# Fitting a minibinder to a Salinicola universal stress protein

The surface covered by this 82-residue minibinder lay mainly near the C-terminus of its target, a universal stress protein from Salinicola. It comprised a loop rich in hydrophobic residues, a short helix and an exposed strand edge.

Target sequence: MTQTYLVGVDGSEGSARAARFAAERAKTMPAKLVVLYVIDWSPYKIYTAQEADSRSADRKREMAEVDTRIMQPLLAGLMQEGADVSGEIRYGHPSRLLIDYAKEISADEIYVGRQGRSPLNLIFGSTTSHLVQVSPIPVMVVP

Starting binder: MPKKFKFKKKVFEALRELVKEYEENPEDEEVLIKKIAKKYNIDYSEFIKLLKILDSDFPVYIWPEGPKDYITLEVLDFNFDF

The binder's three helices met the target's loop and helix, from R114 to Q133, while its second strand paired with target V139 and V141. Structures and outcomes alike were computed, with binding judged from predicted interfaces rather than measured.

Each variant was made from the best design so far and compared with it. All mutations were in the binder, and residues numbered above 100 belong to the target.

## F12N, V19N, S56E and Y61E

F12 rested on V132 and Q133, and V19 on F124, G125, S126 and S129. The S56 backbone hydrogen-bonded to R114, while Y61 bonded to E109 and lay against P138 and M140. The variant was expected to hurt binding severely. It had no reliable placement, perhaps because hydrophobic packing was lost and E61 repelled E109.

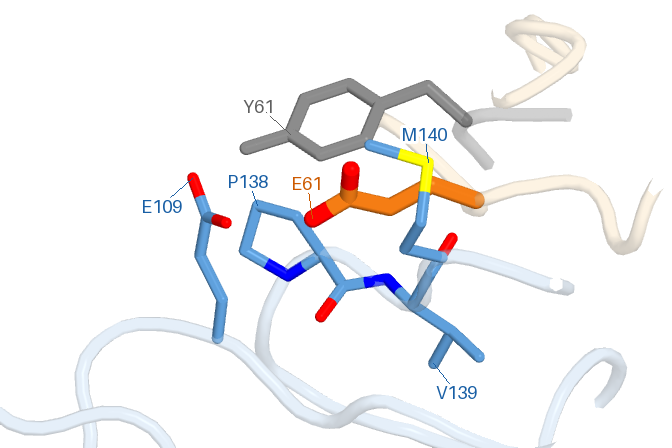
Y61E overlaid on the earlier pose near E109, P138 and M140, with the old side chain gray, the new one orange and target residues blue. These views use one predicted model apiece and draw its polar contacts as dashes; some don't hold up in repeat predictions, and the text doesn't count them.

## E23T and S56T

E23 hydrogen-bonded to the backbone of S126, and the S56 backbone to R114. The prediction was that this pair would hurt. Its binding arrangement was uncertain, though the shorter threonine may have been unable to reach S126.

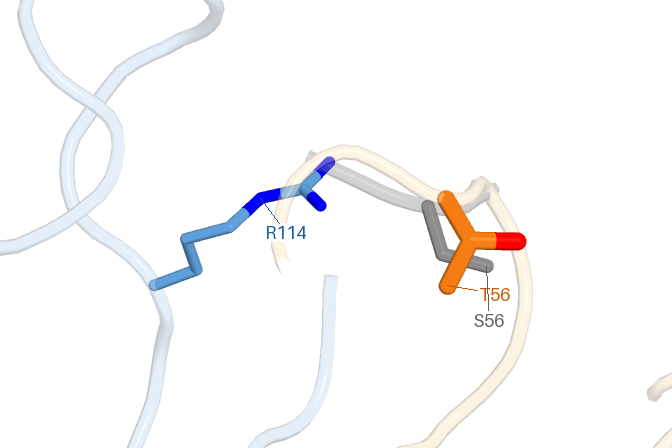
S56T beside target R114.

## S56I and I62M

S56 bonded to R114, while I62 touched V132 and paired with the V139 backbone. These mutations were expected to hurt. No dependable pose emerged. Methionine favors strands less than isoleucine does, which may have weakened the pairing.

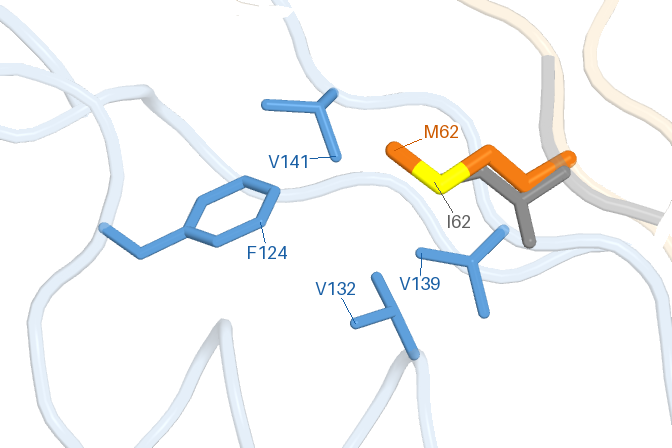
I62M among target F124, V132, V139 and V141.

## E13D and V19L

E13 only grazed Q133, whereas V19 sat against F124, G125, S126 and S129. Together the mutations were expected to hurt badly. The binder could not be placed with confidence. Since leucine is also hydrophobic, the site at 19 may have been selective for shape.

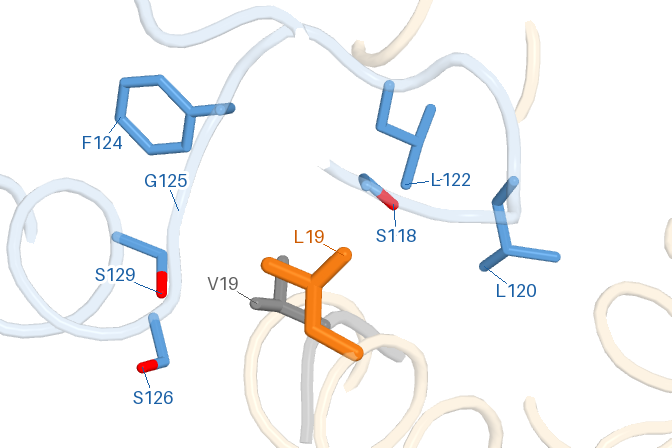
V19L near target F124, G125, S126 and S129.

## L18I, P59S, V60R and P64Y

L18 touched L122, and P59 lay on target F21, M140 and P143. V60 paired with the V141 backbone, and P64 covered P136, I137 and P138. This set was expected to hurt greatly. The pose was unresolved, possibly because three mutations disturbed the pairing strand and its approach.

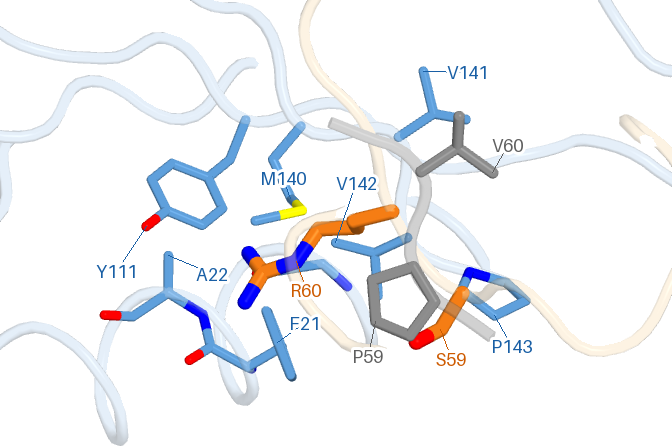
P59S and V60R overlaid on the earlier pose near target F21, M140, V141 and P143.

## I33F and D55S

I33 brushed L120, while D55 touched I123 and bonded through its backbone to R114. Predicted binding was essentially unchanged, and neither mutation was kept. F33 made no lasting contact. S55 retained the backbone bond, suggesting that the aspartate's charge was dispensable.

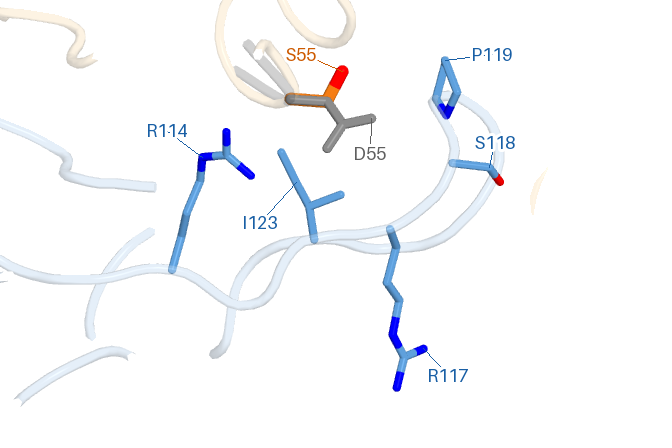
D55S near target R114 and I123.

## E29L and L54N

E29 hydrogen-bonded to S118, while L54 leaned on F124 and bonded through its backbone to R114. The swaps were expected to hurt sharply. No trustworthy pose resulted. Leucine's side chain cannot hydrogen-bond and asparagine suits an aromatic surface poorly, so either could have been responsible.

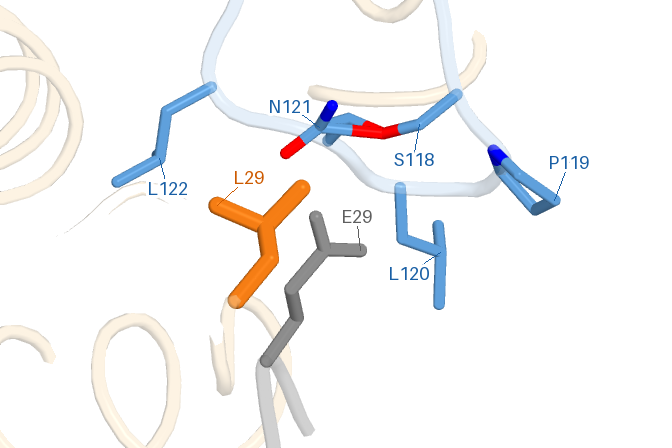
E29L overlaid on the earlier pose beside target S118 to L122.

## E27Q and E65K

Neither loop glutamate touched the target consistently. The mutations were expected to make little difference and were dropped. Q27 still had no stable partner and K65 only skimmed P136, so both positions were probably peripheral.

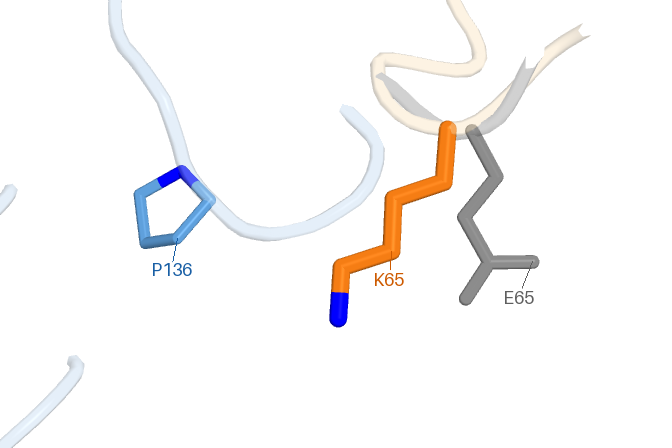
E65K beside target P136.

## L51I and P59N

L51 lightly touched L122, and P59 sat on target F21, M140 and P143. This variant was expected to hurt binding. Its placement was unclear, but a polar asparagine plausibly fitted that nonpolar patch less well than proline's ring.

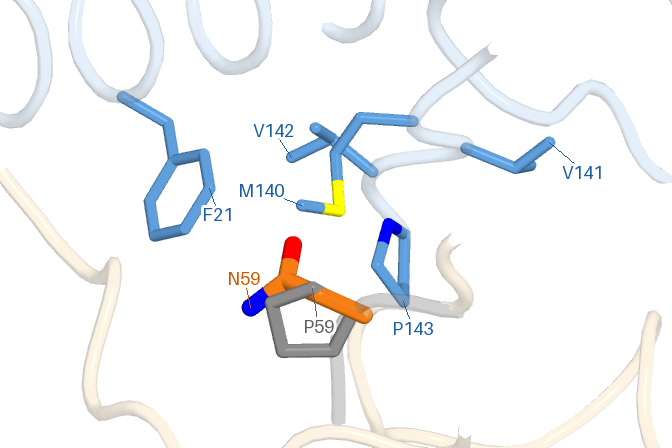
P59N near target F21, M140 and P143.

## E29Q and Y61F

E29 hydrogen-bonded to S118, and Y61 to E109 while also covering P138 and M140. Both substitutions were conservative, and together they were expected to hurt. Without a reliable pose, the loss of the charge at 29 could not be separated from that of the hydroxyl at 61.

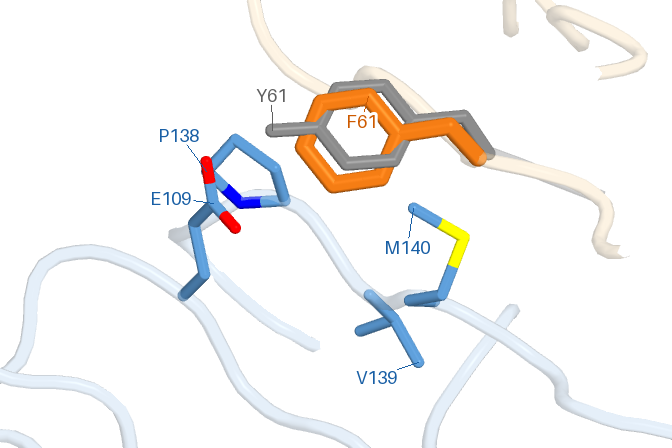
Y61F near target E109, P138 and M140.

## V19A, E29R, K52R and P59I

V19 lay against F124 to S126 and S129, E29 bonded to S118, and P59 touched target F21, M140 and P143. K52 had no regular partner. The combination was expected to hurt heavily. No convincing pose was found. Polar, larger and smaller replacements for V19 had now all accompanied large setbacks, hinting that valine fitted closely.

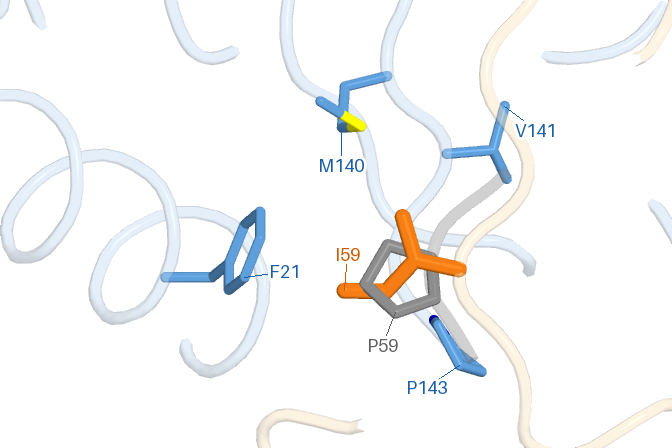
P59I near target F21, M140 and P143.

## P64K and F80L

P64 rested on P136, I137 and P138, while F80 made no persistent target contact. The pair was expected to hurt considerably. The pose was uncertain, leaving open whether the cause was lost packing at 64 or an effect of position 80 on the binder's fold.

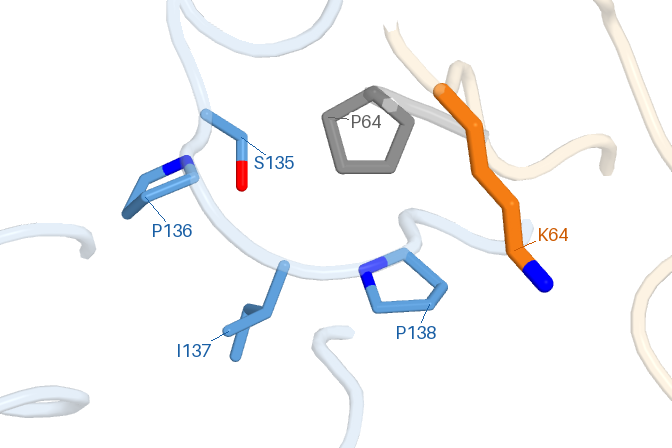
P64K overlaid on the earlier pose beside target S135 to P138.

## L15S and D55E

L15 pressed against F124, and D55 touched I123 and bonded to R114. These changes were expected to hurt. The binder had no secure placement. Position 55 had already tolerated serine, making the loss of leucine's hydrophobic bulk the likelier cause.

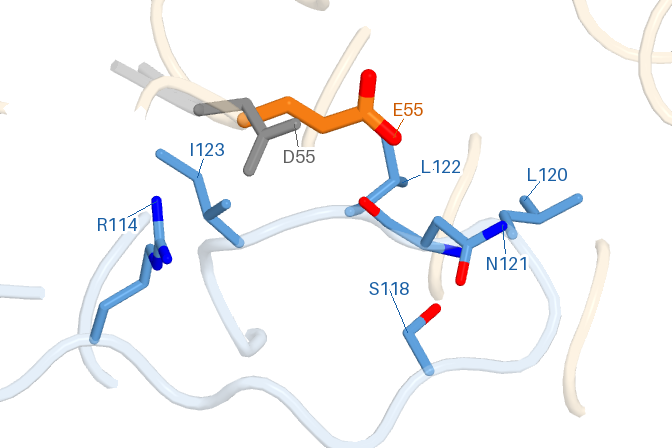
D55E near target R114, L122 and I123.

## E13Y and S56Q

E13 brushed Q133, and the S56 backbone bonded to R114. This pair was expected to hurt, and its pose was unresolved. Every replacement for S56 had been larger and had come with a setback, suggesting limited room, although none was tested alone.

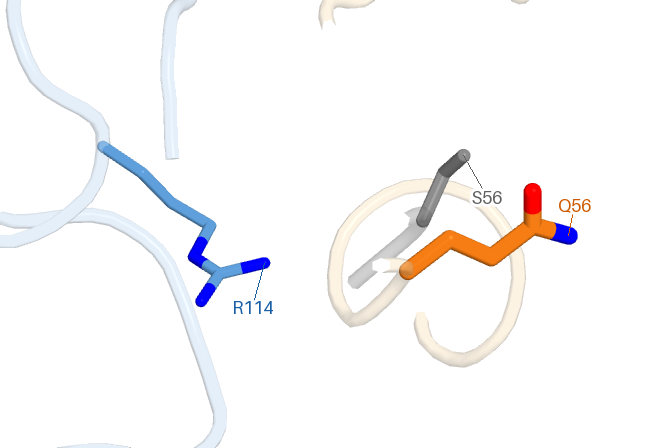
S56Q beside target R114.

## D55A and Y61K

D55 touched I123 and bonded to R114, while Y61 bonded to E109 and covered P138 and M140. The variant was expected to help, and it became the best design so far.

A55 met L122 but lacked the R114 bond. K61 kept the packing on P138 and M140 and formed a salt bridge with E109, although it lay near the target's like-charged R25. The bridge and the nonpolar contact at 55 may have outweighed several losses, including the bond from binder E23 to S126.

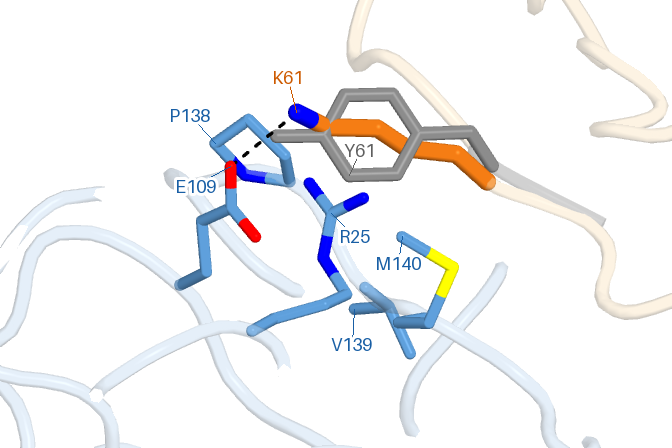
Y61K among target R25, E109, P138 and M140.

## E13R and E29L

In the updated design, E13 only grazed Q133, and E29 likewise I123. Replacing both was expected to hurt severely. No reliable pose emerged, and such faint contacts did not explain the drop, though every variant lacking E29 had fared worse.

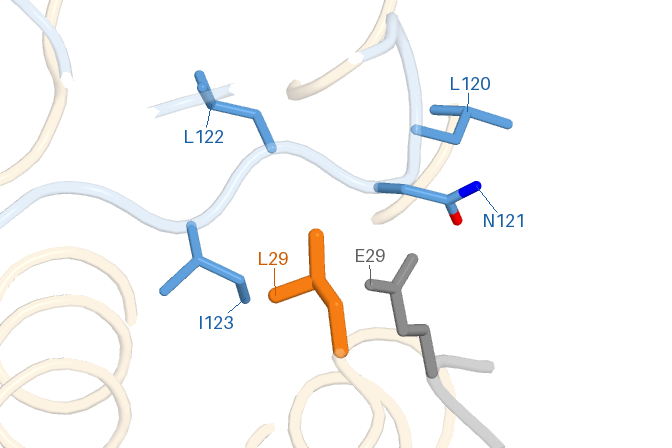
E29L overlaid on the earlier pose beside target L120 to I123.

## R16K and D57M

R16 lay against H130 and Q133, while D57 skimmed P143. The mutations were expected to hurt. K16 kept H130 but lost Q133, and M57 remained marginal. Reduced coverage of the target helix may have mattered more than the contacts that binder Y22 and E29 gained with S118.

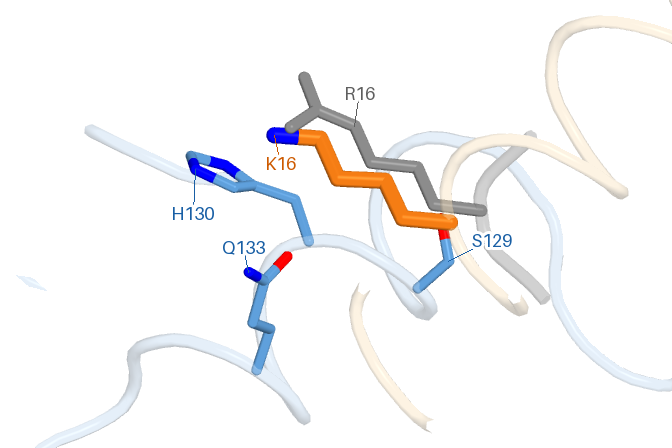
R16K near target S129, H130 and Q133.

## R16Y and A55M

R16 touched H130 and Q133, and A55 touched L122. These larger nonpolar surfaces were expected to help, and both mutations were carried forward.

Y16 spanned S129, H130 and Q133. M55 regained the backbone bond to R114 and nestled against R114, N121, L122 and F124. Binder F12, E13 and L15 also gained contacts with the target helix. The broad ring and flexible methionine probably filled the interface better, though their contributions were not separated.

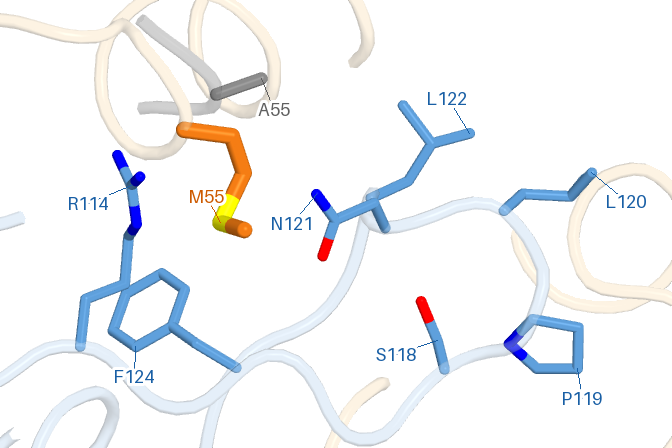
A55M among target R114, N121, L122 and F124.

## F12A, K61L, P64R and F78Y

F12 touched V132 and Q133, and K61 bridged to E109 and lay on P138 and M140, close to target R25. P64 covered P136 to P138, and F78 touched target F21. The set was expected to help and was retained.

A12 kept Q133, while binder L15 gained V132. L61 preserved the packing and shed both the salt bridge and the nearby like charge, so the bridge was apparently not essential. R64 touched V134 and hydrogen-bonded to the backbones of Q133 and S135, while Y78 only brushed F21. Arginine's several hydrogen-bond donors may have suited the helix end better than lysine or tyrosine, but no mutation was isolated.

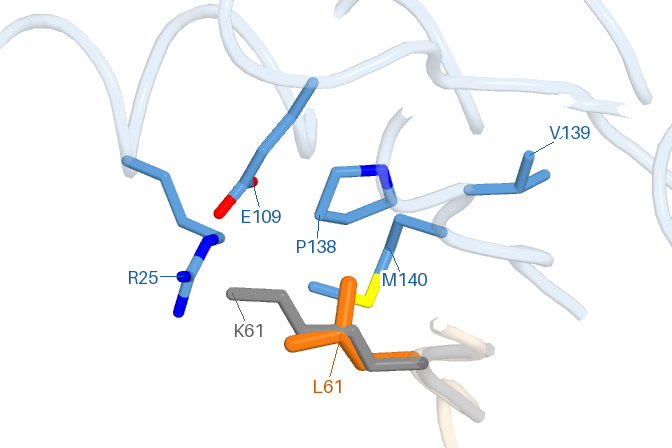
K61L among target R25, E109, P138 and M140.

## The resulting design

This last variant was the best overall, carrying F12A, R16Y, D55M, Y61L, P64R and F78Y. Its interface was confidently modelled, and its predicted binding was far better than that of the start.

Final binder: MPKKFKFKKKVAEALYELVKEYEENPEDEEVLIKKIAKKYNIDYSEFIKLLKILMSDFPVLIWREGPKDYITLEVLDYNFDF

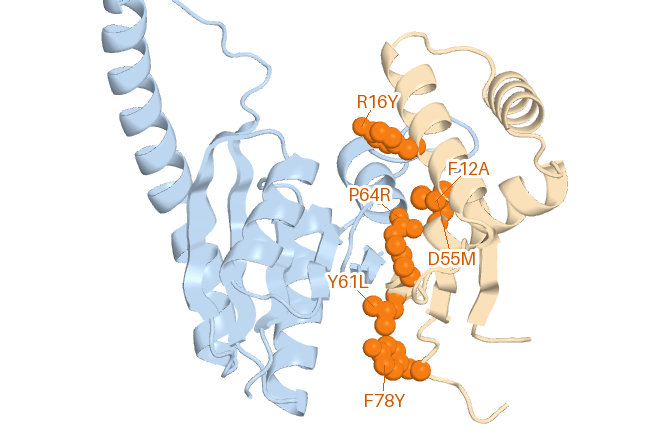
The final complex, with the target pale blue, the binder pale orange and side chains that differ from the start as orange spheres.

## What this target wants from a binder

The predictions favored hydrophobic packing around target L122 to F124, supplied by binder L15, V19, L54 and M55, with a broad aromatic ring at 16 across the target helix. Near the target loop they favored glutamate at 29 and backbone bonds from positions 54 to 56 to R114.

Along the strand edge, the preferred binder paired V60 and I62 with target V141 and V139. It placed proline at 59 on target F21, M140 and P143, and leucine at 61 over P138 and M140. Arginine at 64 bonded to the backbone at the end of the target helix.

The predictions argued against replacing V19, E29 or P59, enlarging S56, putting polar residues at 15 or 54, or placing an acid at 61 beside target E109. Because every variant combined mutations, these preferences remain inferences.